A binder for the HPr domain-containing protein from bacteria faced a mixed chemical problem. The largely helical site placed nonpolar isoleucine, methionine and alanine side chains among hydroxyl groups and charged residues, so a partner had to cover greasy surface without stranding polar groups away from water.

The target sequence was: MIRQQIIIQNKLGLHTRAAAKLVDVAKRYESNIELIYRDRIVNAKSIMGVITLGAQKDSVVDVAIDGSDENVAFEALQKLVNEKFGED

The starting design, a 91-residue minibinder, was: DNNLGDFDLDDMSPEMERLMEESMEKLMRKMREAAAEGDPKEARRKGKEVVREFREEAGSDGPEVRFVAKFLEVAIDEFMEEHFGEAAANQ

Co-folded model of the target and the binder:
């Protein structure tokens, strides 16, 4: 099980396009992936969950990952965030 | 189906990105309104209406249009499951 923080770095935050990219990446992995922000826990594989999380630029979001591929799943999510979801 | 497909979002046109954003906002607003009345058939009907309107406004049927339509349809199913339970989401 992994529990780590990511910091949203793109100007628009987890708006619709960024959320679509995050969900698309998360769905590639078998691990259970949760995002935690401001006392909300959402499934990272859920479009509605990620969009409603409300994370903006500079938001600190906890990522909880549990599964056989949890390490590569976290690496993929961190890379996506570091690339600013292909924005900016 | 948990896979949104193989379309590369970096290839999406700015016009399609704007339309995707607008369609998602409309979908959430309309489905939340129907859900507040406790009517799962109306909520699903409103969601499907947004997908139809998106397709009409897009005016074409290419990979980016199919990706956005699938994105919206998955969001509808997730909304239905969250607010009305799994059986309603599968209808």
């Amino acid at each position: 099980m992994i529990r780590q923080q990511i910091i949203i770095q793109n100007k628009l935050g987890l708006h619709t396009r960024a959320a679509a990219k995050l969900v698309d990446v998360a769905k590639r992995y078998e691990s259970n992936i949760e995002l935690i922000y401001r006392d909300r826990i959402v499934n990272a594989k859920s479009i509605m969950g990620v969009i409603t999380l409300g994370a903006q630029k500079d938001s600190v979001v906890d990522v909880a990952i549990d599964g056989s591929d949890e390490n590569v799943a976290f690496e993929a999510l961190q890379k996506l965030v570091n690339e600013k979801f292909g924005e900016d | 189906d948990n896979n949104l497909g193989d379309f590369d979002l970096d290839d999406m046109s700015p016009e399609m990105e704007r339309l995707m954003e607008e369609s998602m906002e409309k979908l959430m607003r309309k489905m939340r309104e129907a859900a507040a009345e406790g009517d799962p058939k109306e909520a699903r009907r409103k969601g499907k209406e947004v997908v139809r309107e998106f397709r009409e406004e897009a005016g074409s049927d290419g990979p980016e249009v199919r990706f956005v339509a699938k994105f919206l349809e998955v969001a509808i199913d997730e909304f239905m499951e969250e607010h009305f339970g799994e059986a309603a989401a599968n209808q």

All structures and outcomes here were computed rather than measured, with each effect judged by comparing one predicted interface with another. Every trial altered the best design so far, called the incumbent, and was ranked against it.

The first trial made Phe71Trp in the binder's third helix, where the phenylalanine lay against target Thr16, Ala20 and Ile47. The variant ranked far lower and could not be placed on the target with confidence. The larger indole ring probably did not fit a space that accommodated a phenyl ring.

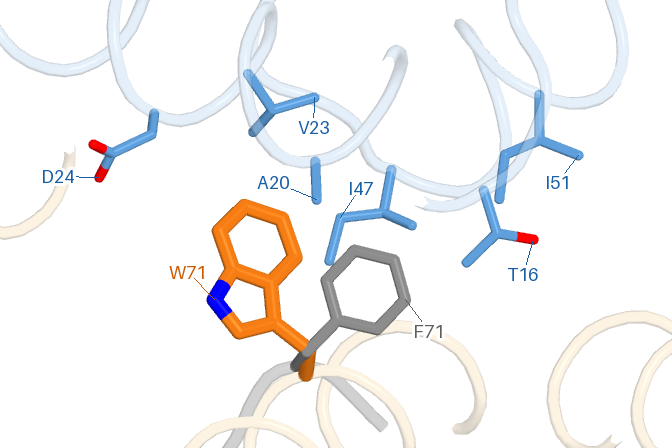
Phe71Trp is shown with the old side chain in gray, the new one in orange, and target Thr16, Ala20, Val23, Asp24, Ile47 and Ile51 in blue. Each close-up shows one of several predicted models, with close polar atoms joined by dashes; the discussion ignores those that don't recur across predictions.

Trial 2 combined Leu9Ala + Glu17Ile + Phe79Leu. The binder's loop residue Leu9 had rested on target Ala20 and Lys21, its Glu17 had formed a salt bridge with target Arg17, and its Phe79 had grazed target Met48. This design also ranked far lower, with no reliable binding mode. Losing nonpolar cover and a charge pair together was a plausible cause, though the individual effects could not be separated.

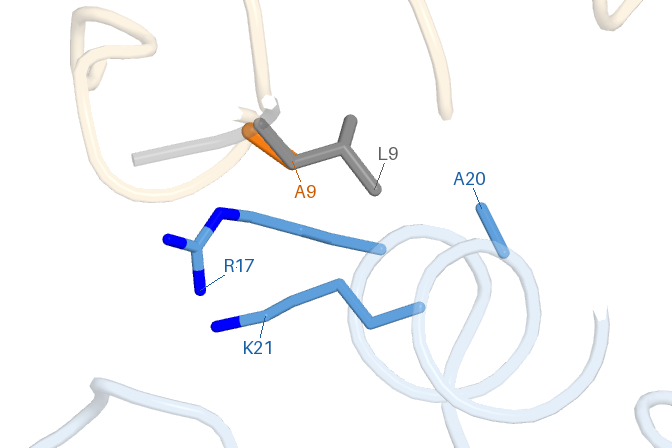
Leu9Ala is shown with target Arg17, Ala20 and Lys21.

In trial 3, Val74Asn replaced a third-helix valine that packed against target Ile47. It ranked lower. The asparagine only brushed that isoleucine, suggesting that a polar amide was a poor replacement for hydrocarbon at this spot.

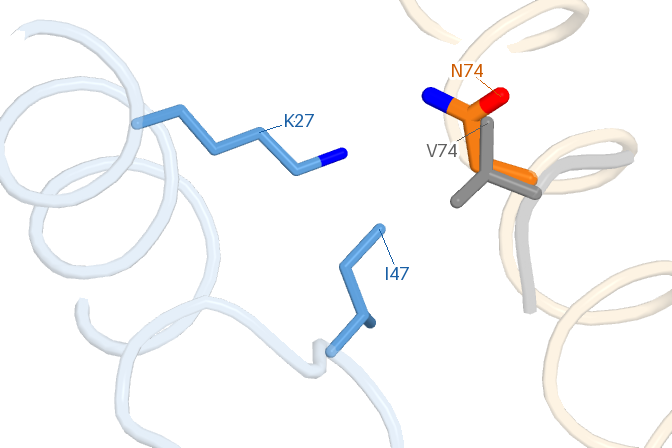
Val74Asn appears beside target Lys27 and Ile47.

Trial 4 moved to the binder's first helix with Met24Thr, replacing a side chain that spanned target Thr16, Met48 and Ile51. The result ranked below the incumbent. Threonine reached only target Thr16, and binder Met20 also lost its packing against target Arg17. The new side chain appeared too short to bridge the two parts of the site.

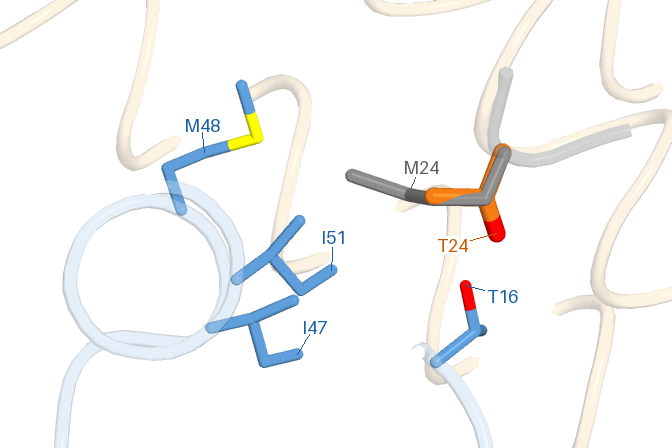
Met24Thr is drawn with target Thr16, Ile47, Met48 and Ile51.

Trial 5 introduced Leu4Ile + Phe71Leu + Glu78Val. Binder Leu4 had skimmed target Ala20, Asp24, Lys27 and Ile47, while binder Phe71 covered target Thr16, Ala20 and Ile47. From the third helix, Glu78 had hydrogen-bonded to target Ser46 and to the backbone of target Ile47 and Met48. The combination ranked far lower and yielded no trustworthy arrangement of the chains. A carboxylate can accept hydrogen bonds from a hydroxyl and backbone amides, which a valine side chain cannot, but the other substitutions may have shared the blame.

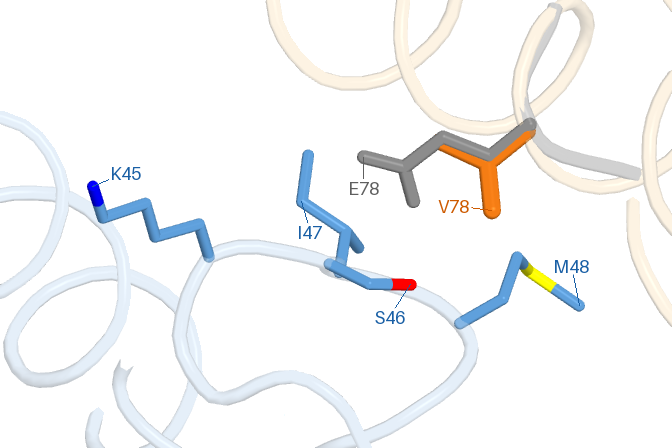
Glu78Val is shown near target Lys45, Ser46, Ile47 and Met48, with the variant laid onto the earlier design's pose.

Met24Asn + Phe71Asn + Val74Lys, in trial 6, changed binder residues that between them contacted target Thr16, Ile47, Met48 and Ile51. The variant ranked far lower, and its position on the target was uncertain. Amides and a charged amine are costly to remove from water, and this mostly nonpolar patch presumably offered little in return.

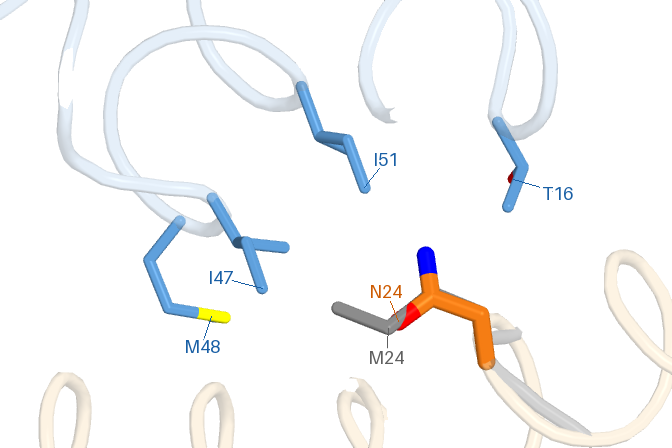
Met24Asn is shown near target Thr16, Ile47, Met48 and Ile51, with the variant superimposed on the earlier design's pose.

Trial 7 tested Met20Trp, at a first-helix position that leaned on target Thr16 and Arg17. It ranked higher and became the incumbent. Tryptophan kept both contacts and added target Ala20, although binder Leu9 stopped packing against that alanine and binder Glu17 retained only its salt bridge to target Arg17. The broad ring probably covered this stretch of helix well enough to outweigh those losses.

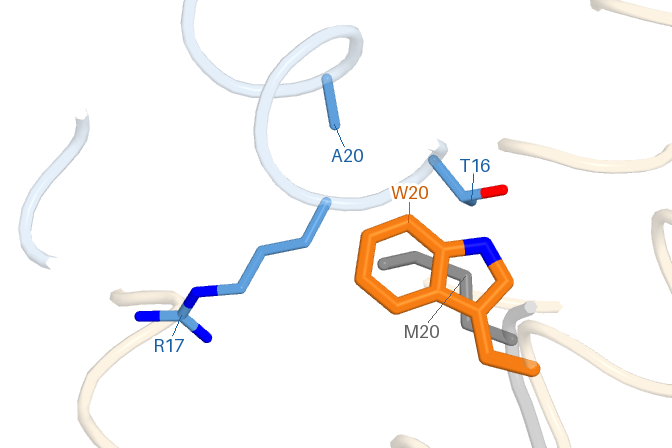
Met20Trp is pictured with target Thr16, Arg17 and Ala20.

With Trp20 carried forward, trial 8 added Asn3Tyr + Glu78Ile + Glu82Val. Binder Asn3 and Glu82 had no consistent partners, whereas binder Glu78 both packed against and hydrogen-bonded to target Ser46, Ile47 and Met48. The design ranked far lower, without a dependable docked structure. As in trial 5, loss of the glutamate's hydrogen bonds was a likely cause, though again it was not isolated.

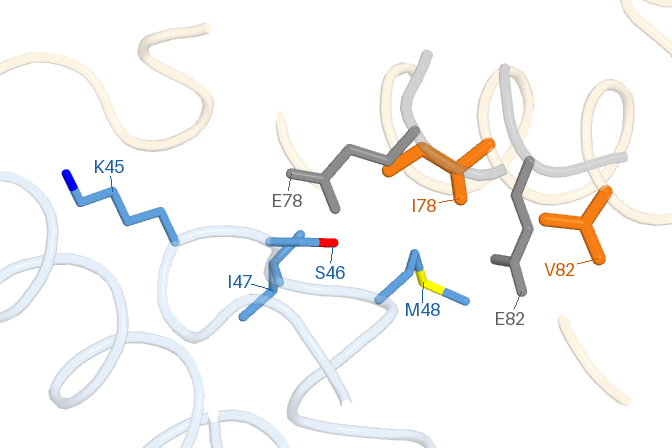
Glu78Ile and Glu82Val appear with target Lys45, Ser46, Ile47 and Met48.

Trial 9 made Phe67Trp at a third-helix position that had no regular contact with the target. The ranking was essentially unchanged, so the incumbent stayed. The tryptophan lightly touched target Ala20, while binder Glu21 lost its packing against target Thr16. Extra bulk at this edge of the interface seemed to add little.

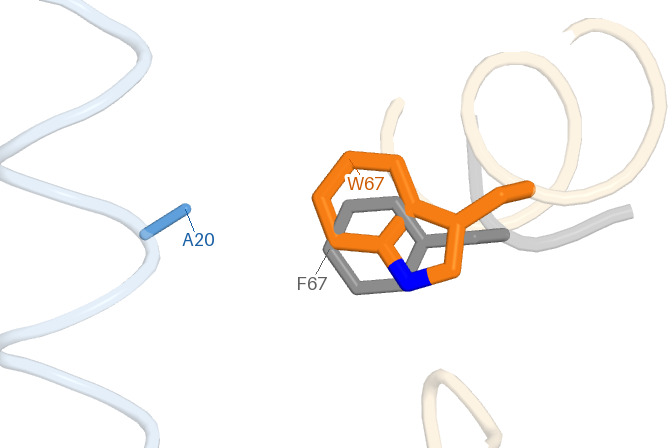
Phe67Trp is shown beside target Ala20.

Leu4Glu + Glu21Lys + Phe79Ile followed in trial 10. Binder Glu21 had hydrogen-bonded to target His15 and Thr16, and binder Leu4 and Phe79 had made glancing contact with target Ile47 and Met48, respectively. This set ranked lower. The new isoleucine packed against target Met48, but neither the glutamate nor the lysine found a lasting partner. The lost hydrogen bonds, and a positive charge introduced near target Arg17, may have outweighed the added packing.

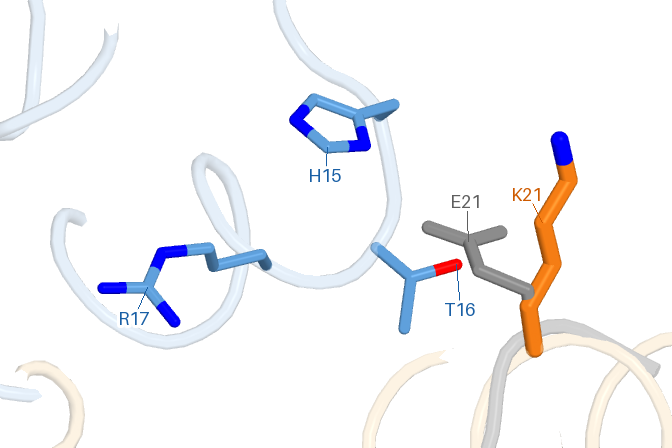
Glu21Lys is drawn with target His15, Thr16 and Arg17.

Trial 11 brought together Trp20Asn + Glu21Thr + Ala75Trp. The binder's Trp20 had covered target Thr16, Arg17 and Ala20, its Glu21 had bonded to target His15 and Thr16, and its Ala75 had sat against target Met48. The variant ranked far below the incumbent, and no convincing complex emerged. It may have left a gap at binder position 20 while crowding position 75.

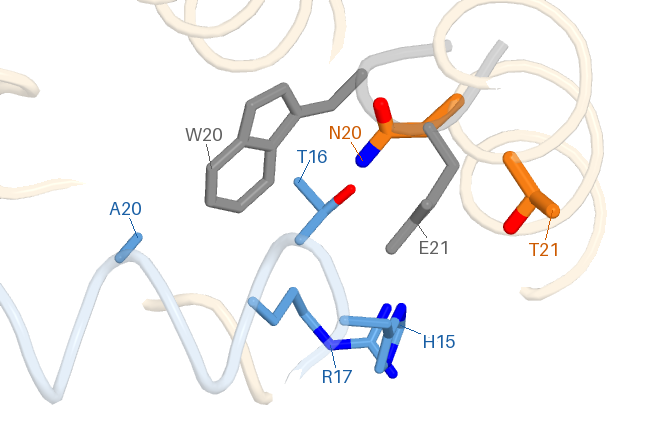
Trp20Asn and Glu21Thr are shown with target His15, Thr16, Arg17 and Ala20.

In trial 12 the substitutions were Asn2Gln + Glu17Tyr + Trp20Leu. They affected, in turn, a faint contact with target Lys27, the salt bridge to target Arg17, and the ring lying over target Thr16, Arg17 and Ala20. The design ranked far lower and had no well-defined placement. Removing both an acid and a broad ring from around the target arginine was one plausible explanation.

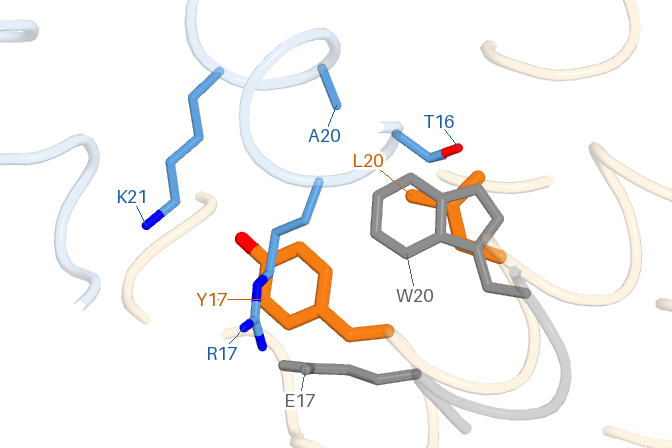
Trp20Leu and Glu17Tyr are pictured with target Thr16, Arg17, Ala20 and Lys21.

Trial 13 applied Asp1Ser + Glu21Asp + Phe67Tyr. Of these binder residues, only Glu21 had engaged the target steadily, through target His15 and Thr16. The variant ranked higher, and all three substitutions passed into the incumbent. The shorter aspartate kept the hydrogen bond to target Thr16 but not to His15, the tyrosine grazed target Ala20, and the serine made no regular contact. These contacts did not explain the gain.

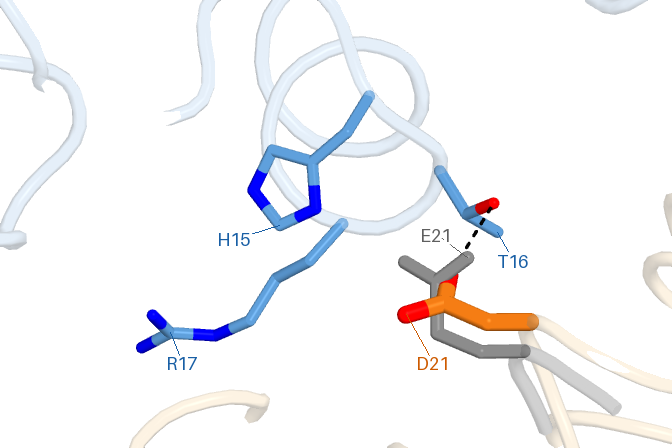
Glu21Asp appears with target His15, Thr16 and Arg17.

Trial 14 made Trp20Arg alone, replacing the ring that rested on target Thr16, Arg17 and Ala20. It ranked far lower, leaving the binding mode unresolved. Since methionine had been tolerated here and tryptophan preferred, the position appeared to need nonpolar surface, and a positive charge was probably also repelled by target Arg17.

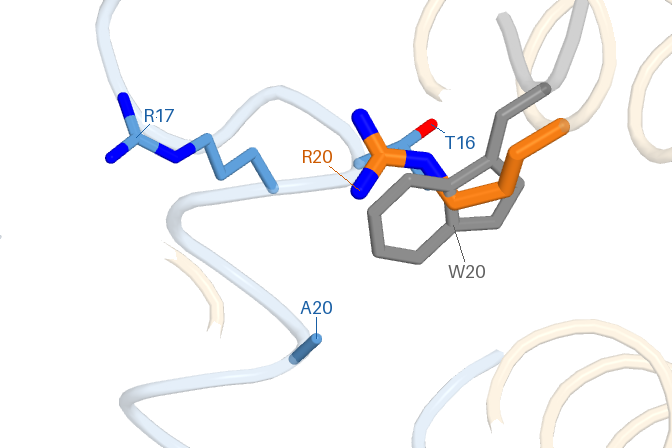
Trp20Arg is shown with target Thr16, Arg17 and Ala20.

Asn3Phe + Glu17Asp + Met24Phe made up trial 15. In this incumbent, binder Asn3 only brushed target Asp24 and Lys27, binder Glu17 paired with target Arg17, and binder Met24 made just marginal contact with target Thr16, Met48 and Ile51. The combination ranked higher and replaced the incumbent. Binder Phe3 settled against target Val23, Asp24, Lys27 and Ile47 and formed a backbone hydrogen bond to that aspartate, against which binder Asn2 now packed too. Binder Asp17 kept the salt bridge and added packing with the arginine, while binder Phe24 pressed against target Thr16, Met48 and Ile51. The rings plausibly extended the interface and filled its center, though no substitution could be credited alone.

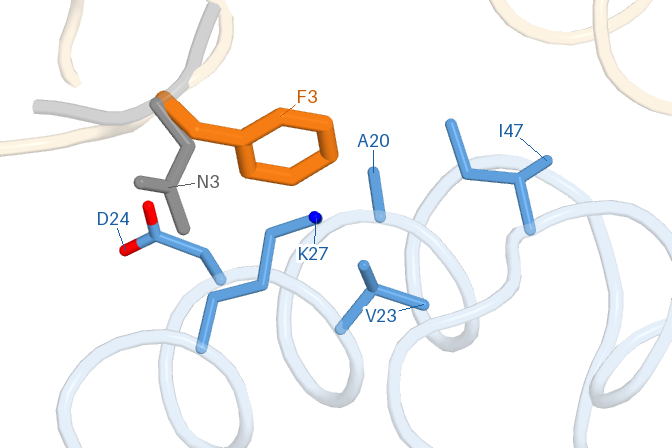
Asn3Phe is drawn with target Ala20, Val23, Asp24, Lys27 and Ile47.

Trial 16 tested Met28Leu + Lys46Arg + Glu56Arg. Binder Met28 had lain against target Met48, while the other two residues, in the binder's second helix, had no persistent target contact. The variant ranked about level with the incumbent and was not kept. Leucine barely reached target Met48, and neither arginine engaged the target. Binder Phe71 gained packing with target Ile51 as binder Leu4 lost it with target Ile47, so small shifts may have cancelled out.

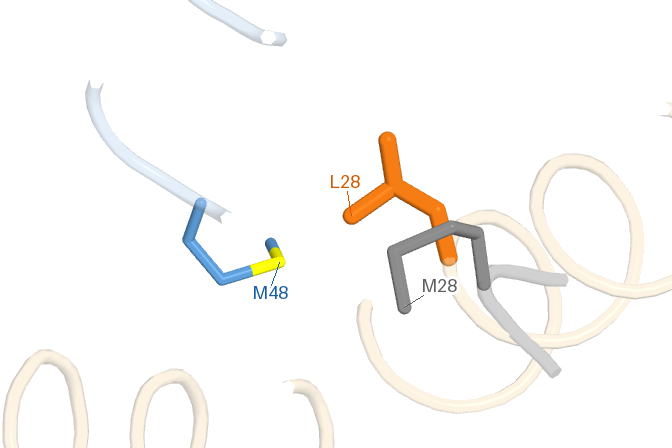
Met28Leu appears beside target Met48.

Trial 17 made Phe3Asn + Asp17Ala + Trp20Met. This restored the starting residues in place of the ring on target Val23, Asp24, Lys27 and Ile47 and the ring on target Thr16, Arg17 and Ala20, and it removed the salt bridge from binder position 17. The design ranked far lower. Asparagine merely skimmed target Lys27, alanine touched target Arg17 without pairing with its charge, and methionine missed target Ala20. Binder Leu9 regained contact with target Ala20, but binder Asn2 lost its packing against target Asp24. The drop was consistent with the combined loss of aromatic cover and a charge pair.

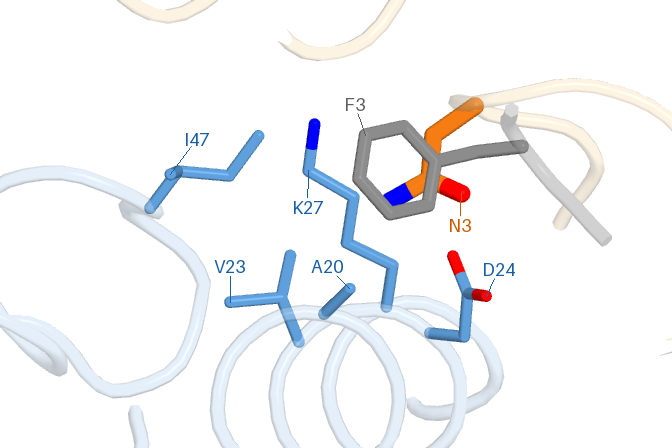
Phe3Asn is shown with target Ala20, Val23, Asp24, Lys27 and Ile47.

The best design overall came from trial 15 and carried Asp1Ser + Asn3Phe + Glu17Asp + Met20Trp + Glu21Asp + Met24Phe + Phe67Tyr. It ranked far higher than the starting design, and its interface was predicted with confidence.

Its sequence was: SNFLGDFDLDDMSPEMDRLWDESFEKLMRKMREAAAEGDPKEARRKGKEVVREFREEAGSDGPEVRYVAKFLEVAIDEFMEEHFGEAAANQ

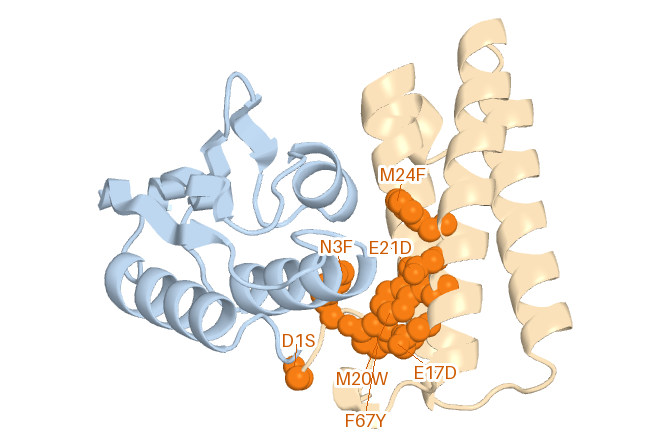
The whole final complex is shown with the target in pale blue, the binder in pale orange, and side chains that differ from the start as orange spheres.

The predictions favored a binder with a closely fitted nonpolar center. Its Trp20 covered target Thr16, Arg17 and Ala20, its Phe24 spanned target Thr16, Met48 and Ile51, and its Phe71 met target Thr16, Ala20 and Ile47. Binder Val74, Ala75 and Met28 completed the cover over target Ile47 and Met48, and binder Phe3 extended it toward target Val23 and Lys27. Among the retained substitutions, only Met20Trp was shown to help on its own.

Around that center, the predictions favored acidic side chains. Binder Asp10 paired with target Lys21, binder Asp17 and Asp21 paired with target Arg17, and Asp21 also hydrogen-bonded to target Thr16. Binder Glu78 bonded to target Ser46 and the backbone just beyond it. The binder changes to avoid, on predicted evidence from single substitutions, were tryptophan at 71, arginine at 20, and small polar residues such as threonine at 24 or asparagine at 74. Every design that gave up the acid at 17, 21 or 78 also ranked lower, though always with other substitutions present.